# Fitting a nanobody to a helix and strand surface on a DUF3194 protein

The site on this DUF3194 domain-containing protein from Thermoprotei mixes greasy side chains with charged ones across helices and strands. A binder has to cover nonpolar surface without taking water from polar groups it cannot pair. The binder here is a nanobody, and both chains are numbered sequentially, without an antibody numbering scheme.

Target: MDKRVREIGIKLEELDLDKLSAILEKVEREISNYLKEKIPRKAEYDLVLCIDRNDKITLYIDLRIIGIYDDIINYDRIVGDAINVARKAFEREIRKYRKDKGFPIRS

Starting nanobody: EVQLVESGGGLVQPGGSLRLSCAASGRSISSFIVAWFRQAPGQEREFVAGIRWSDGSTLYADSVRGRFTNSRDNSKNTLYLQMNSLRAEDTAVYYCAAGLGNLYALPYLGRFLDYWGQGTLVTVSS

Modelled complex:
């Protein structure tokens, strides 16, 4: 039930912090755009994105939707789908960075 | 690497004011969120105020909104916390911290911020 944590094991020395910040901004934009299409205009959301940088990079995502019609709209499913959008965006952007640096990637 | 050094703490009477400074050095912090946290004896560390360095957007804990003001000086790489209308409950060690995340993450980010200063003590007492 902890939908708030996704782990992507990338060694820290392979990414610079400015590039990682740019990736986070893109992830935030993509999940925001997804939510704008899926929840009512008057609904609000709280999105937490943060990076833990020990021996690997972990993206933590916490999303809560504060909305109307919660007896009709399955916000839990929308949250799960939105978190997957963010995860896929993060993985895609990390893969592009590794390809640009000449590191092998899996196709 | 980023080094953060806090200053400006001290003893002040209730209703008084202090300004804290957090000087950053080493690597550029232009891509970071930078924030103040505080910890009173026997309490958990709590978020106080934060700023996204790139655009100056700010976030405040409810307990300090309207009394504290966060600001930055890009030319000095320094974050400021102006604390007005101080109360005894504001007594704590104040820490400056910086790291990656979105601004809204700051109330939840304490353990995930990469860089921390050593803290500056603020005591509000008669």
């Amino acid at each position: 039930m902890d939908k708030r944590v996704r782990e992507i094991g990338i060694k820290l020395e392979e990414l610079d912090l400015d590039k990682l910040s740019a990736i986070l901004e893109k992830v935030e934009r993509e999940i925001s755009n997804y939510l704008k299409e899926k929840i009512p205009r008057k609904a609000e959301y709280d999105l937490v994105l943060c990076i833990d940088r020990n021996d690997k990079i972990t993206l933590y995502i916490d999303l809560r939707i504060i909305g109307i019609y919660d007896d009709i709209i399955n916000y839990d499913r929308i949250v799960g789908d939105a978190i997957n959008v963010a995860r896929k965006a993060f993985e895609r952007e990390i893969r592009k960075y590794r390809k640009d640096k000449g590191f092998p990637i899996r196709s | 690497e980023v080094q953060l050094v806090e200053s400006g703490g001290g003893l002040v009477q209730p209703g008084g004011s202090l300004r804290l400074s957090c000087a950053a050095s080493g690597r550029s912090i232009s891509s970071f969120i930078v924030a103040w946290f505080r910890q009173a004896p026997g309490q958990e560390r709590e978020f106080v105020a934060g700023i996204r360095w790139s655009d100056g957007s700010t976030l405040y804990a409810d307990s300090v909104r309207g009394r504290f003001t966060n600001s930055r000086d890009n030319s000095k790489n320094t974050l400021y916390l102006q604390m007005n209308s101080l109360r005894a409950e504001d007594t704590a060690v104040y820490y400056c911290a910086a790291g990656l995340g979105n601004l809204y993450a700051l109330p939840y980010l304490g353990r995930f911020l990469d860089y921390w200063g050593q803290g500056t003590l603020v005591t509000v007492s008669s």

All structures and effects on binding are computed judgments of a modelled interface, and none is measured. Each step makes substitutions in the working design, the best nanobody so far. At the outset, its CDR1 loop meets a target helix at Leu17 and Ser21, while CDR3 follows the target strand from Leu47 to Arg53.

## Leu109Asn

Leu109, in CDR3, rests on the target's Cys50. Compared with the starting design, Leu109Asn produces about equivalent predicted binding, and it is not kept. Asparagine finds no lasting partner, so the leucine contact seems dispensable.

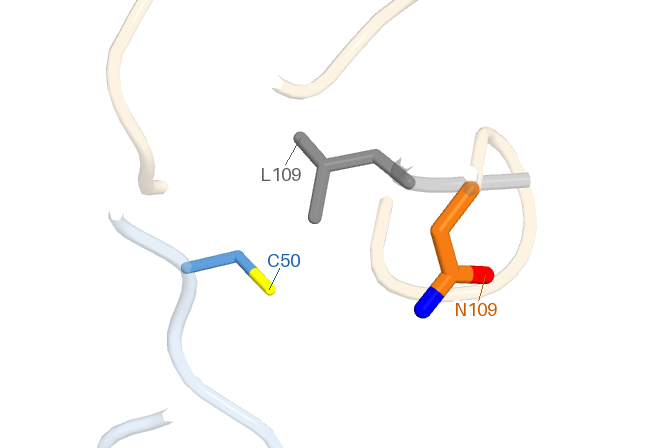
Leu109Asn beside target Cys50, with the old side chain gray, the new one orange and target residues blue. Only one of the repeated predictions is pictured each time, with dashes for its possible hydrogen bonds; some don't hold up in repeat predictions, and the text doesn't count them.

## Phe32Leu + Tyr104Trp

Phe32 in CDR1 packs against the target's Leu17, and Tyr104 in CDR3 grazes its Leu47 and Val48. The double mutant shows greatly enhanced predicted binding and becomes the working design.

Both new residues keep the same partners, and the changes appear elsewhere. The binder's Ser31 now lies against target Asp18, and its Leu100 gains a backbone hydrogen bond with Ile51 and contact with Arg53. Binder Leu109 leaves Cys50, and Asp114 loses its salt bridge to Arg53. The loops may be seating better, but neither substitution can be credited alone.

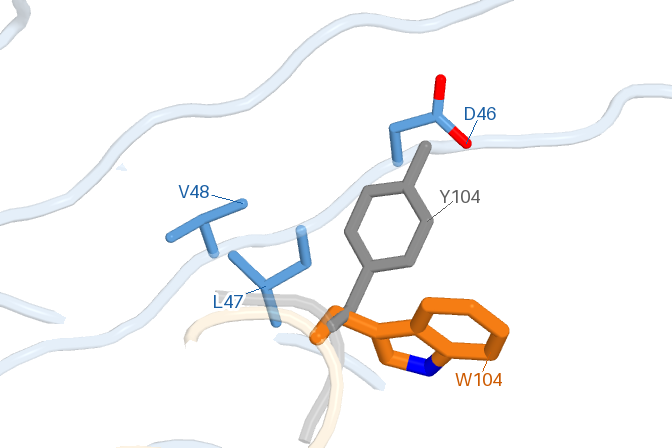
Tyr104Trp with target Asp46, Leu47 and Val48.

## Leu32Trp + Tyr108Phe

Leu32 touches the target's Leu17, and Tyr108 in CDR3 covers its Val48. Under Leu32Trp + Tyr108Phe, the interface is predicted to become much weaker, and the pair is dropped. No reliable pose emerges. Tryptophan may crowd Leu17, or the tyrosine hydroxyl may matter.

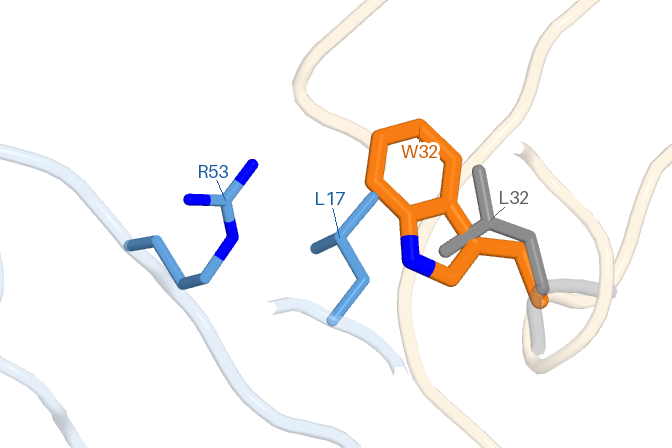
Leu32Trp near target Leu17 and Arg53, overlaid on the working design's pose.

## Ser31His + Phe112Lys

Ser31 hydrogen-bonds to the target's Asp18, while Phe112 in CDR3 lies on its Cys50 and Tyr60. Engineered into the working design, these substitutions greatly loosen predicted binding and are discarded. The binder's placement becomes uncertain. Losing the serine hydroxyl and putting a charge on a nonpolar patch are both plausible costs.

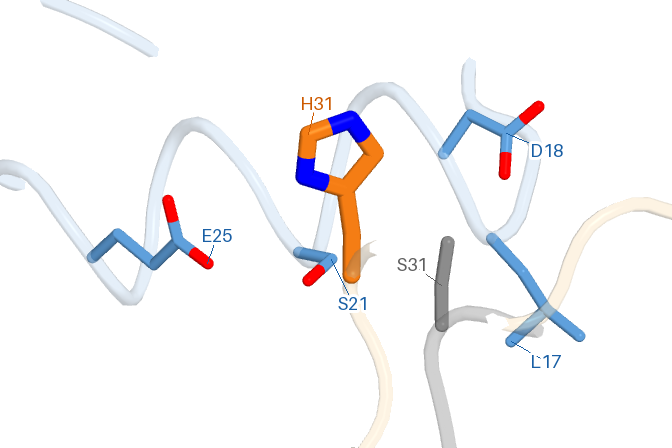
Ser31His with target Leu17, Asp18, Ser21 and Glu25.

## Trp104Phe + Phe112Tyr

Trp104 skims the target's Leu47 and Val48, and Phe112 covers its Cys50 and Tyr60. This variant gives a large predicted affinity loss and is set aside.

Phe104 contacts target Asp46, while Tyr112 keeps the old partners and adds Asp52. The binder's Asp114 regains its salt bridge to Arg53 as Leu100 loses touch with that arginine. The contacts offer no clear explanation for so large a drop.

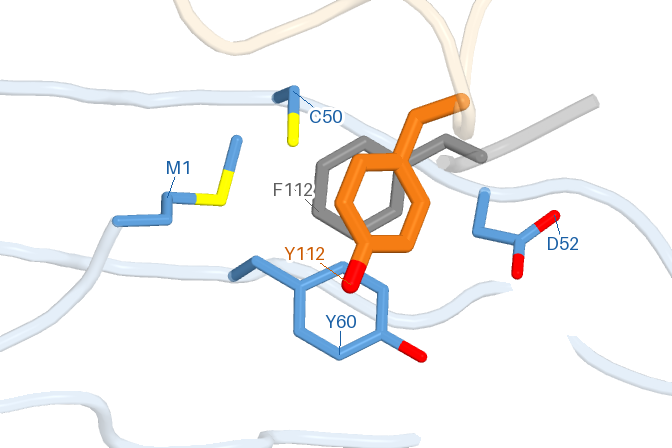
Phe112Tyr with target Met1, Cys50, Asp52 and Tyr60.

## Ser31Asn + Asn102Ser

Ser31 bonds to the target's Asp18. Asn102, in CDR3, hydrogen-bonds to its Glu28 and to the backbone of Leu47 and Leu49. For this variant, predicted affinity falls steeply, so the working design stands. There is no dependable pose to inspect. Serine is probably too short to reproduce the amide's network, though the substitution at 31 could also be responsible.

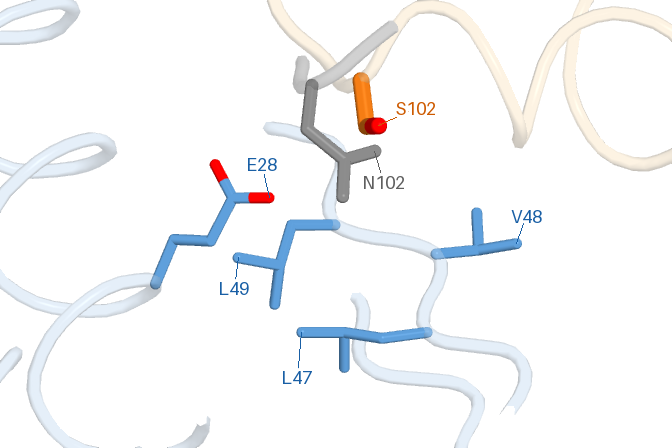
Asn102Ser with target Glu28, Leu47, Val48 and Leu49, overlaid on the working design's pose.

## Gly101Leu

Gly101, in CDR3, lightly touches the target's Leu24, Leu49 and Cys50. Gly101Leu produces looser predicted binding than the working design and is not kept. Leucine packs on Cys50, and the binder's Tyr115 reaches target Leu17. Since added contact does not help, glycine may supply the flexibility or clearance the loop needs along the strand.

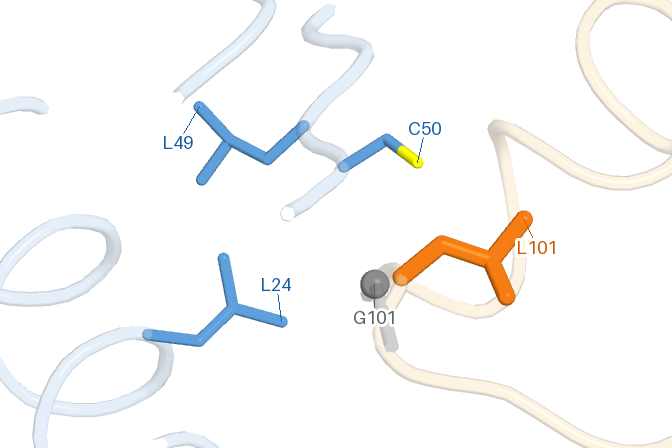
Gly101Leu with target Leu24, Leu49 and Cys50.

## Ser31Asn

Ser31, the partner of target Asp18, now changes alone. The mutant's predicted binding is greatly diminished, and serine stays.

Asn31 leaves Asp18 for the target's Ser21, packing there and making a backbone hydrogen bond. The binder's Asp114 again pairs with Arg53 while Leu100 loses that contact. The serine hydroxyl's bond to Asp18 probably helps position CDR1. This substitution could by itself account for the loss seen with Ser31Asn + Asn102Ser.

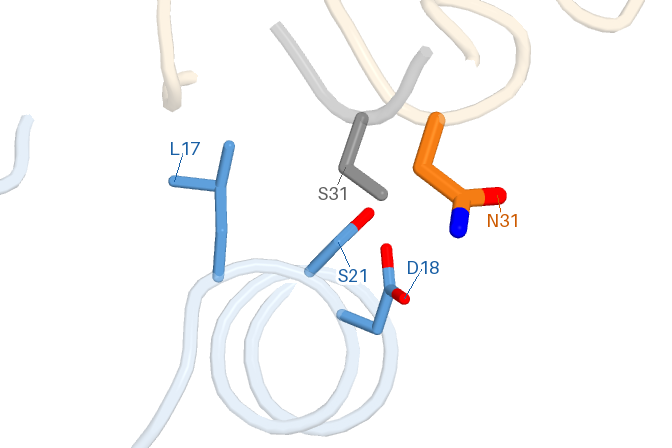
Ser31Asn with target Leu17, Asp18 and Ser21.

## Ser31Tyr + Phe112Leu

Ser31 bonds to the target's Asp18, and Phe112 sits on its Cys50 and Tyr60. Under this pair, the modelled interface becomes weaker, and neither substitution is retained.

Tyr31 packs on Asp18 without the hydrogen bond and makes a backbone bond to target Ser21. Leu112 contacts Cys50, Asp52 and Tyr60, while the binder's Asn102 loses its bond to Glu28. The missing hydrogen bonds may explain the decline. It is milder than with Ser31Asn, so size alone seems not to govern position 31.

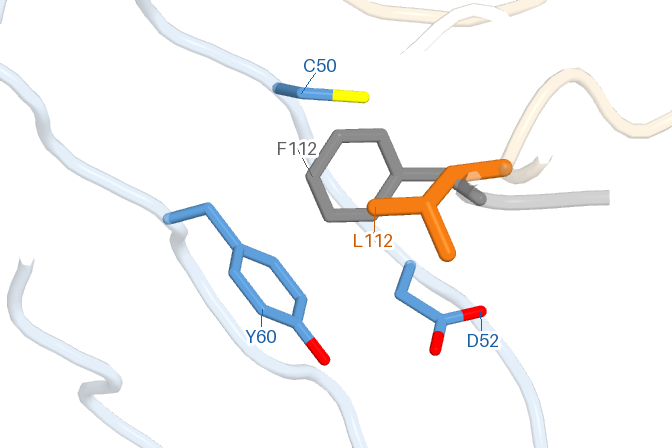
Phe112Leu with target Cys50, Asp52 and Tyr60.

## Leu100Ile + Trp104Ile

Leu100, in CDR3, touches the target's Leu17, Leu20, Ser21, Ile51 and Arg53 and bonds to the Ile51 backbone. Trp104 brushes its Leu47 and Val48. Introduced together, the isoleucines loosen predicted binding and are dropped.

Ile100 loses Ser21, Arg53 and the backbone bond, and Ile104 only grazes Leu47. Branching close to the backbone may fit poorly between helix and strand, although removing tryptophan could contribute.

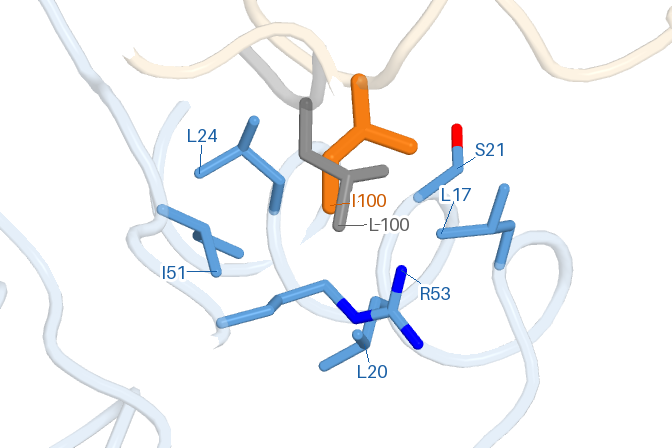
Leu100Ile with target Leu17, Leu20, Ser21, Leu24, Ile51 and Arg53.

## Asp114Leu

Asp114, in CDR3, makes only slight contact with the target's Arg53 in the working design. This variant brings a predicted affinity gain and is carried forward.

Leu114 packs against target Leu12 and Arg53. The binder's Arg27 gains hydrogen bonds to the backbone of target Leu12 and Leu15, although its Glu1 approaches the like-charged Glu13 and its Leu100 leaves Arg53. Covering a nonpolar patch appears to be worth more than an inconsistent salt bridge.

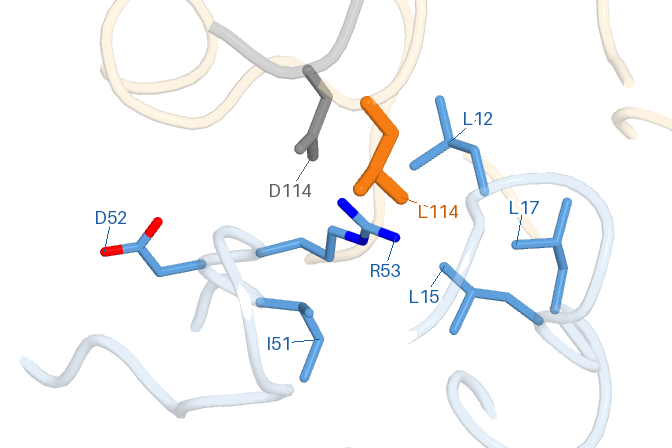
Asp114Leu with target Leu12, Leu15, Leu17, Ile51, Asp52 and Arg53.

## Leu114Phe

Leu114 rests on the target's Leu12 and Arg53. For the Leu114Phe variant, predicted affinity stays roughly level, and leucine remains. The ring keeps both partners and adds target Leu17 and Ile51. Nonpolar character seems to count here, with little return on extra bulk.

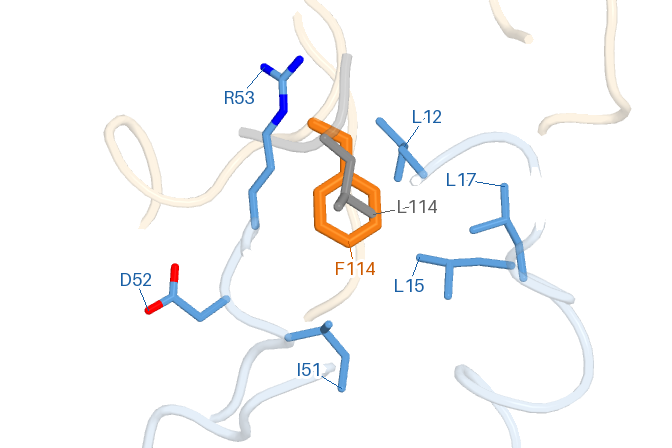
Leu114Phe with target Leu12, Leu15, Leu17, Ile51, Asp52 and Arg53.

## Ser30Asn + Asn102Thr

Ser30, in CDR1, just reaches the target's Asp18, and Asn102 links its Glu28 with the Leu47 and Leu49 backbone. The pair produces far looser predicted binding and is discarded. No well-defined complex forms in the prediction. Threonine lacks an amide that can both donate and accept hydrogen bonds at that reach, making it the likelier cause.

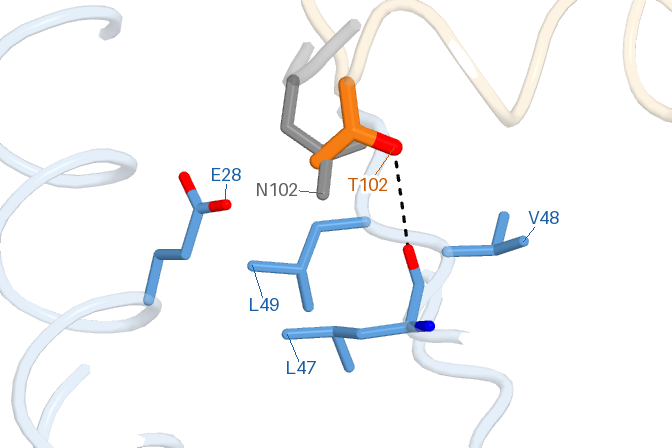
Asn102Thr with target Glu28, Leu47, Val48 and Leu49.

## Ser28Ile + Trp104Tyr

Ser28, in CDR1, grazes the target's Leu17, as Trp104 does its Leu47 and Val48. This mutant's predicted binding is sharply diminished, and it is not adopted.

The pose shifts, with Ile28 holding no stable contact and Tyr104 still only skimming the strand. The binder's Arg27 exchanges its backbone bonds for a salt bridge to target Asp18, and its Glu1 pairs with Arg53. Those ion pairs apparently fail to compensate, and either substitution could drive the shift.

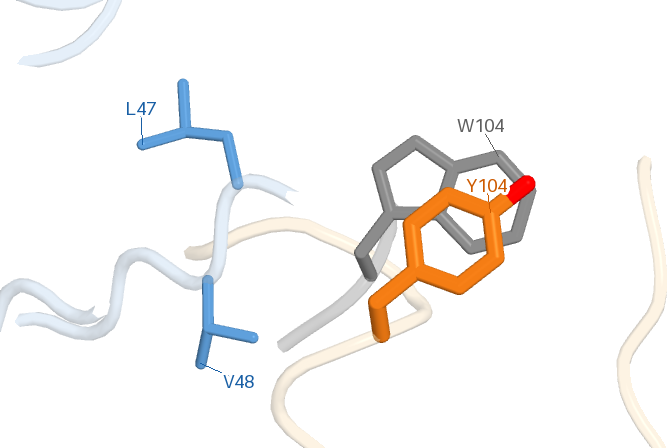
Trp104Tyr with target Leu47 and Val48.

## Asn102Ser + Tyr108Arg

Asn102 holds the target's Glu28 and strand backbone, and Tyr108 lies on its Val48. Under these substitutions, the interface is expected to become much weaker, so both are dropped. The pose is unresolved. Serine probably breaks the hydrogen-bond network, and arginine may be a poor cover for valine.

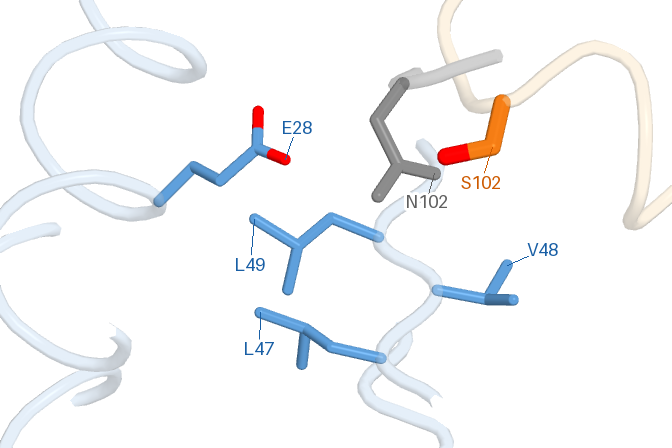
Asn102Ser with target Glu28, Leu47, Val48 and Leu49.

## Leu100Ala + Asn102Arg

Leu100 spans the target's Leu17, Leu20, Ser21 and Ile51, while Asn102 bonds to its Glu28 and strand edge. Placed in the working design, this pair greatly loosens predicted binding and is set aside. No trustworthy pose results. Alanine would leave a gap, and arginine, though complementary in charge to Glu28, is probably too long to replace asparagine's backbone bonds.

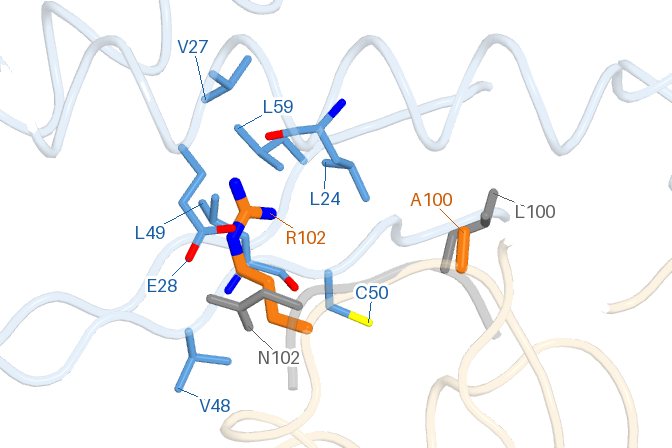
Leu100Ala + Asn102Arg with target Leu24, Val27, Glu28, Val48, Leu49, Cys50 and Leu59, overlaid on the working design's pose.

## Ser30Asn + Leu113Gly

Ser30 lightly touches the target's Asp18, and Leu113 in CDR3 has no regular target partner. The variant gives a predicted affinity gain and becomes the working design.

Neither new residue holds a target contact, but the binder's Tyr108 gains a hydrogen bond to target Asp62. Glycine might let CDR3 settle differently, though the two substitutions are not separated. Asn30 is tolerated here, which points further to Thr102 in the earlier pairing.

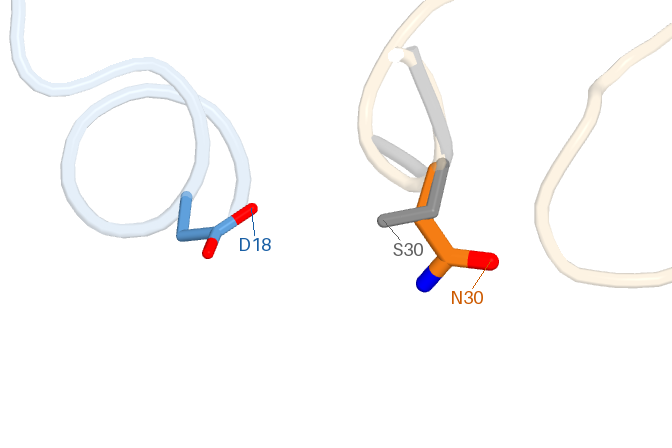
Ser30Asn beside target Asp18.

## The resulting design and the target's preferences

The best design carries Ser30Asn + Phe32Leu + Tyr104Trp + Leu113Gly + Asp114Leu. It is predicted to bind far better than the start, with a confidently modelled interface.

Final nanobody: EVQLVESGGGLVQPGGSLRLSCAASGRSINSLIVAWFRQAPGQEREFVAGIRWSDGSTLYADSVRGRFTNSRDNSKNTLYLQMNSLRAEDTAVYYCAAGLGNLWALPYLGRFGLYWGQGTLVTVSS

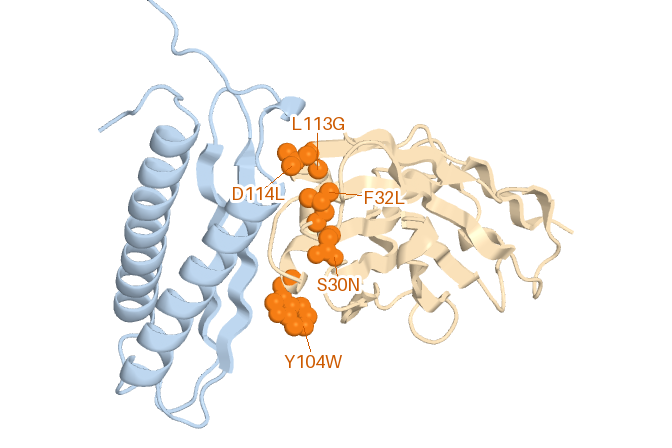
The final complex, with the target pale blue, the binder pale orange and side chains that differ from the start shown as orange spheres.

The predictions favor a CDR3 that pairs with the target's strand: Leu100 between target Leu17, Leu20 and Ile51, glycine at 101, and Asn102 bonding to target Glu28 and the Leu47 and Leu49 backbone. Every variant replacing Asn102 loses a defined pose, though each carries a second substitution. In CDR1, they favor Ser31 bonded to target Asp18, with Leu32 on Leu17 and Arg27 reaching the backbone around Leu12.

A nonpolar residue at binder position 114, leucine or phenylalanine, suits the target's Leu12. On evidence from paired substitutions only, the predictions also favor keeping Trp104, Tyr108 against target Val48 and Asp62, and Phe112 over target Cys50 and Tyr60. Position 109 appears tolerant.

They disfavor bulk at 101, replacement of Ser31 or Asn102, and probably positive charge at 108 or 112. Extra contacts and salt bridges are poor guides on this surface, since several variants gain them while losing predicted affinity.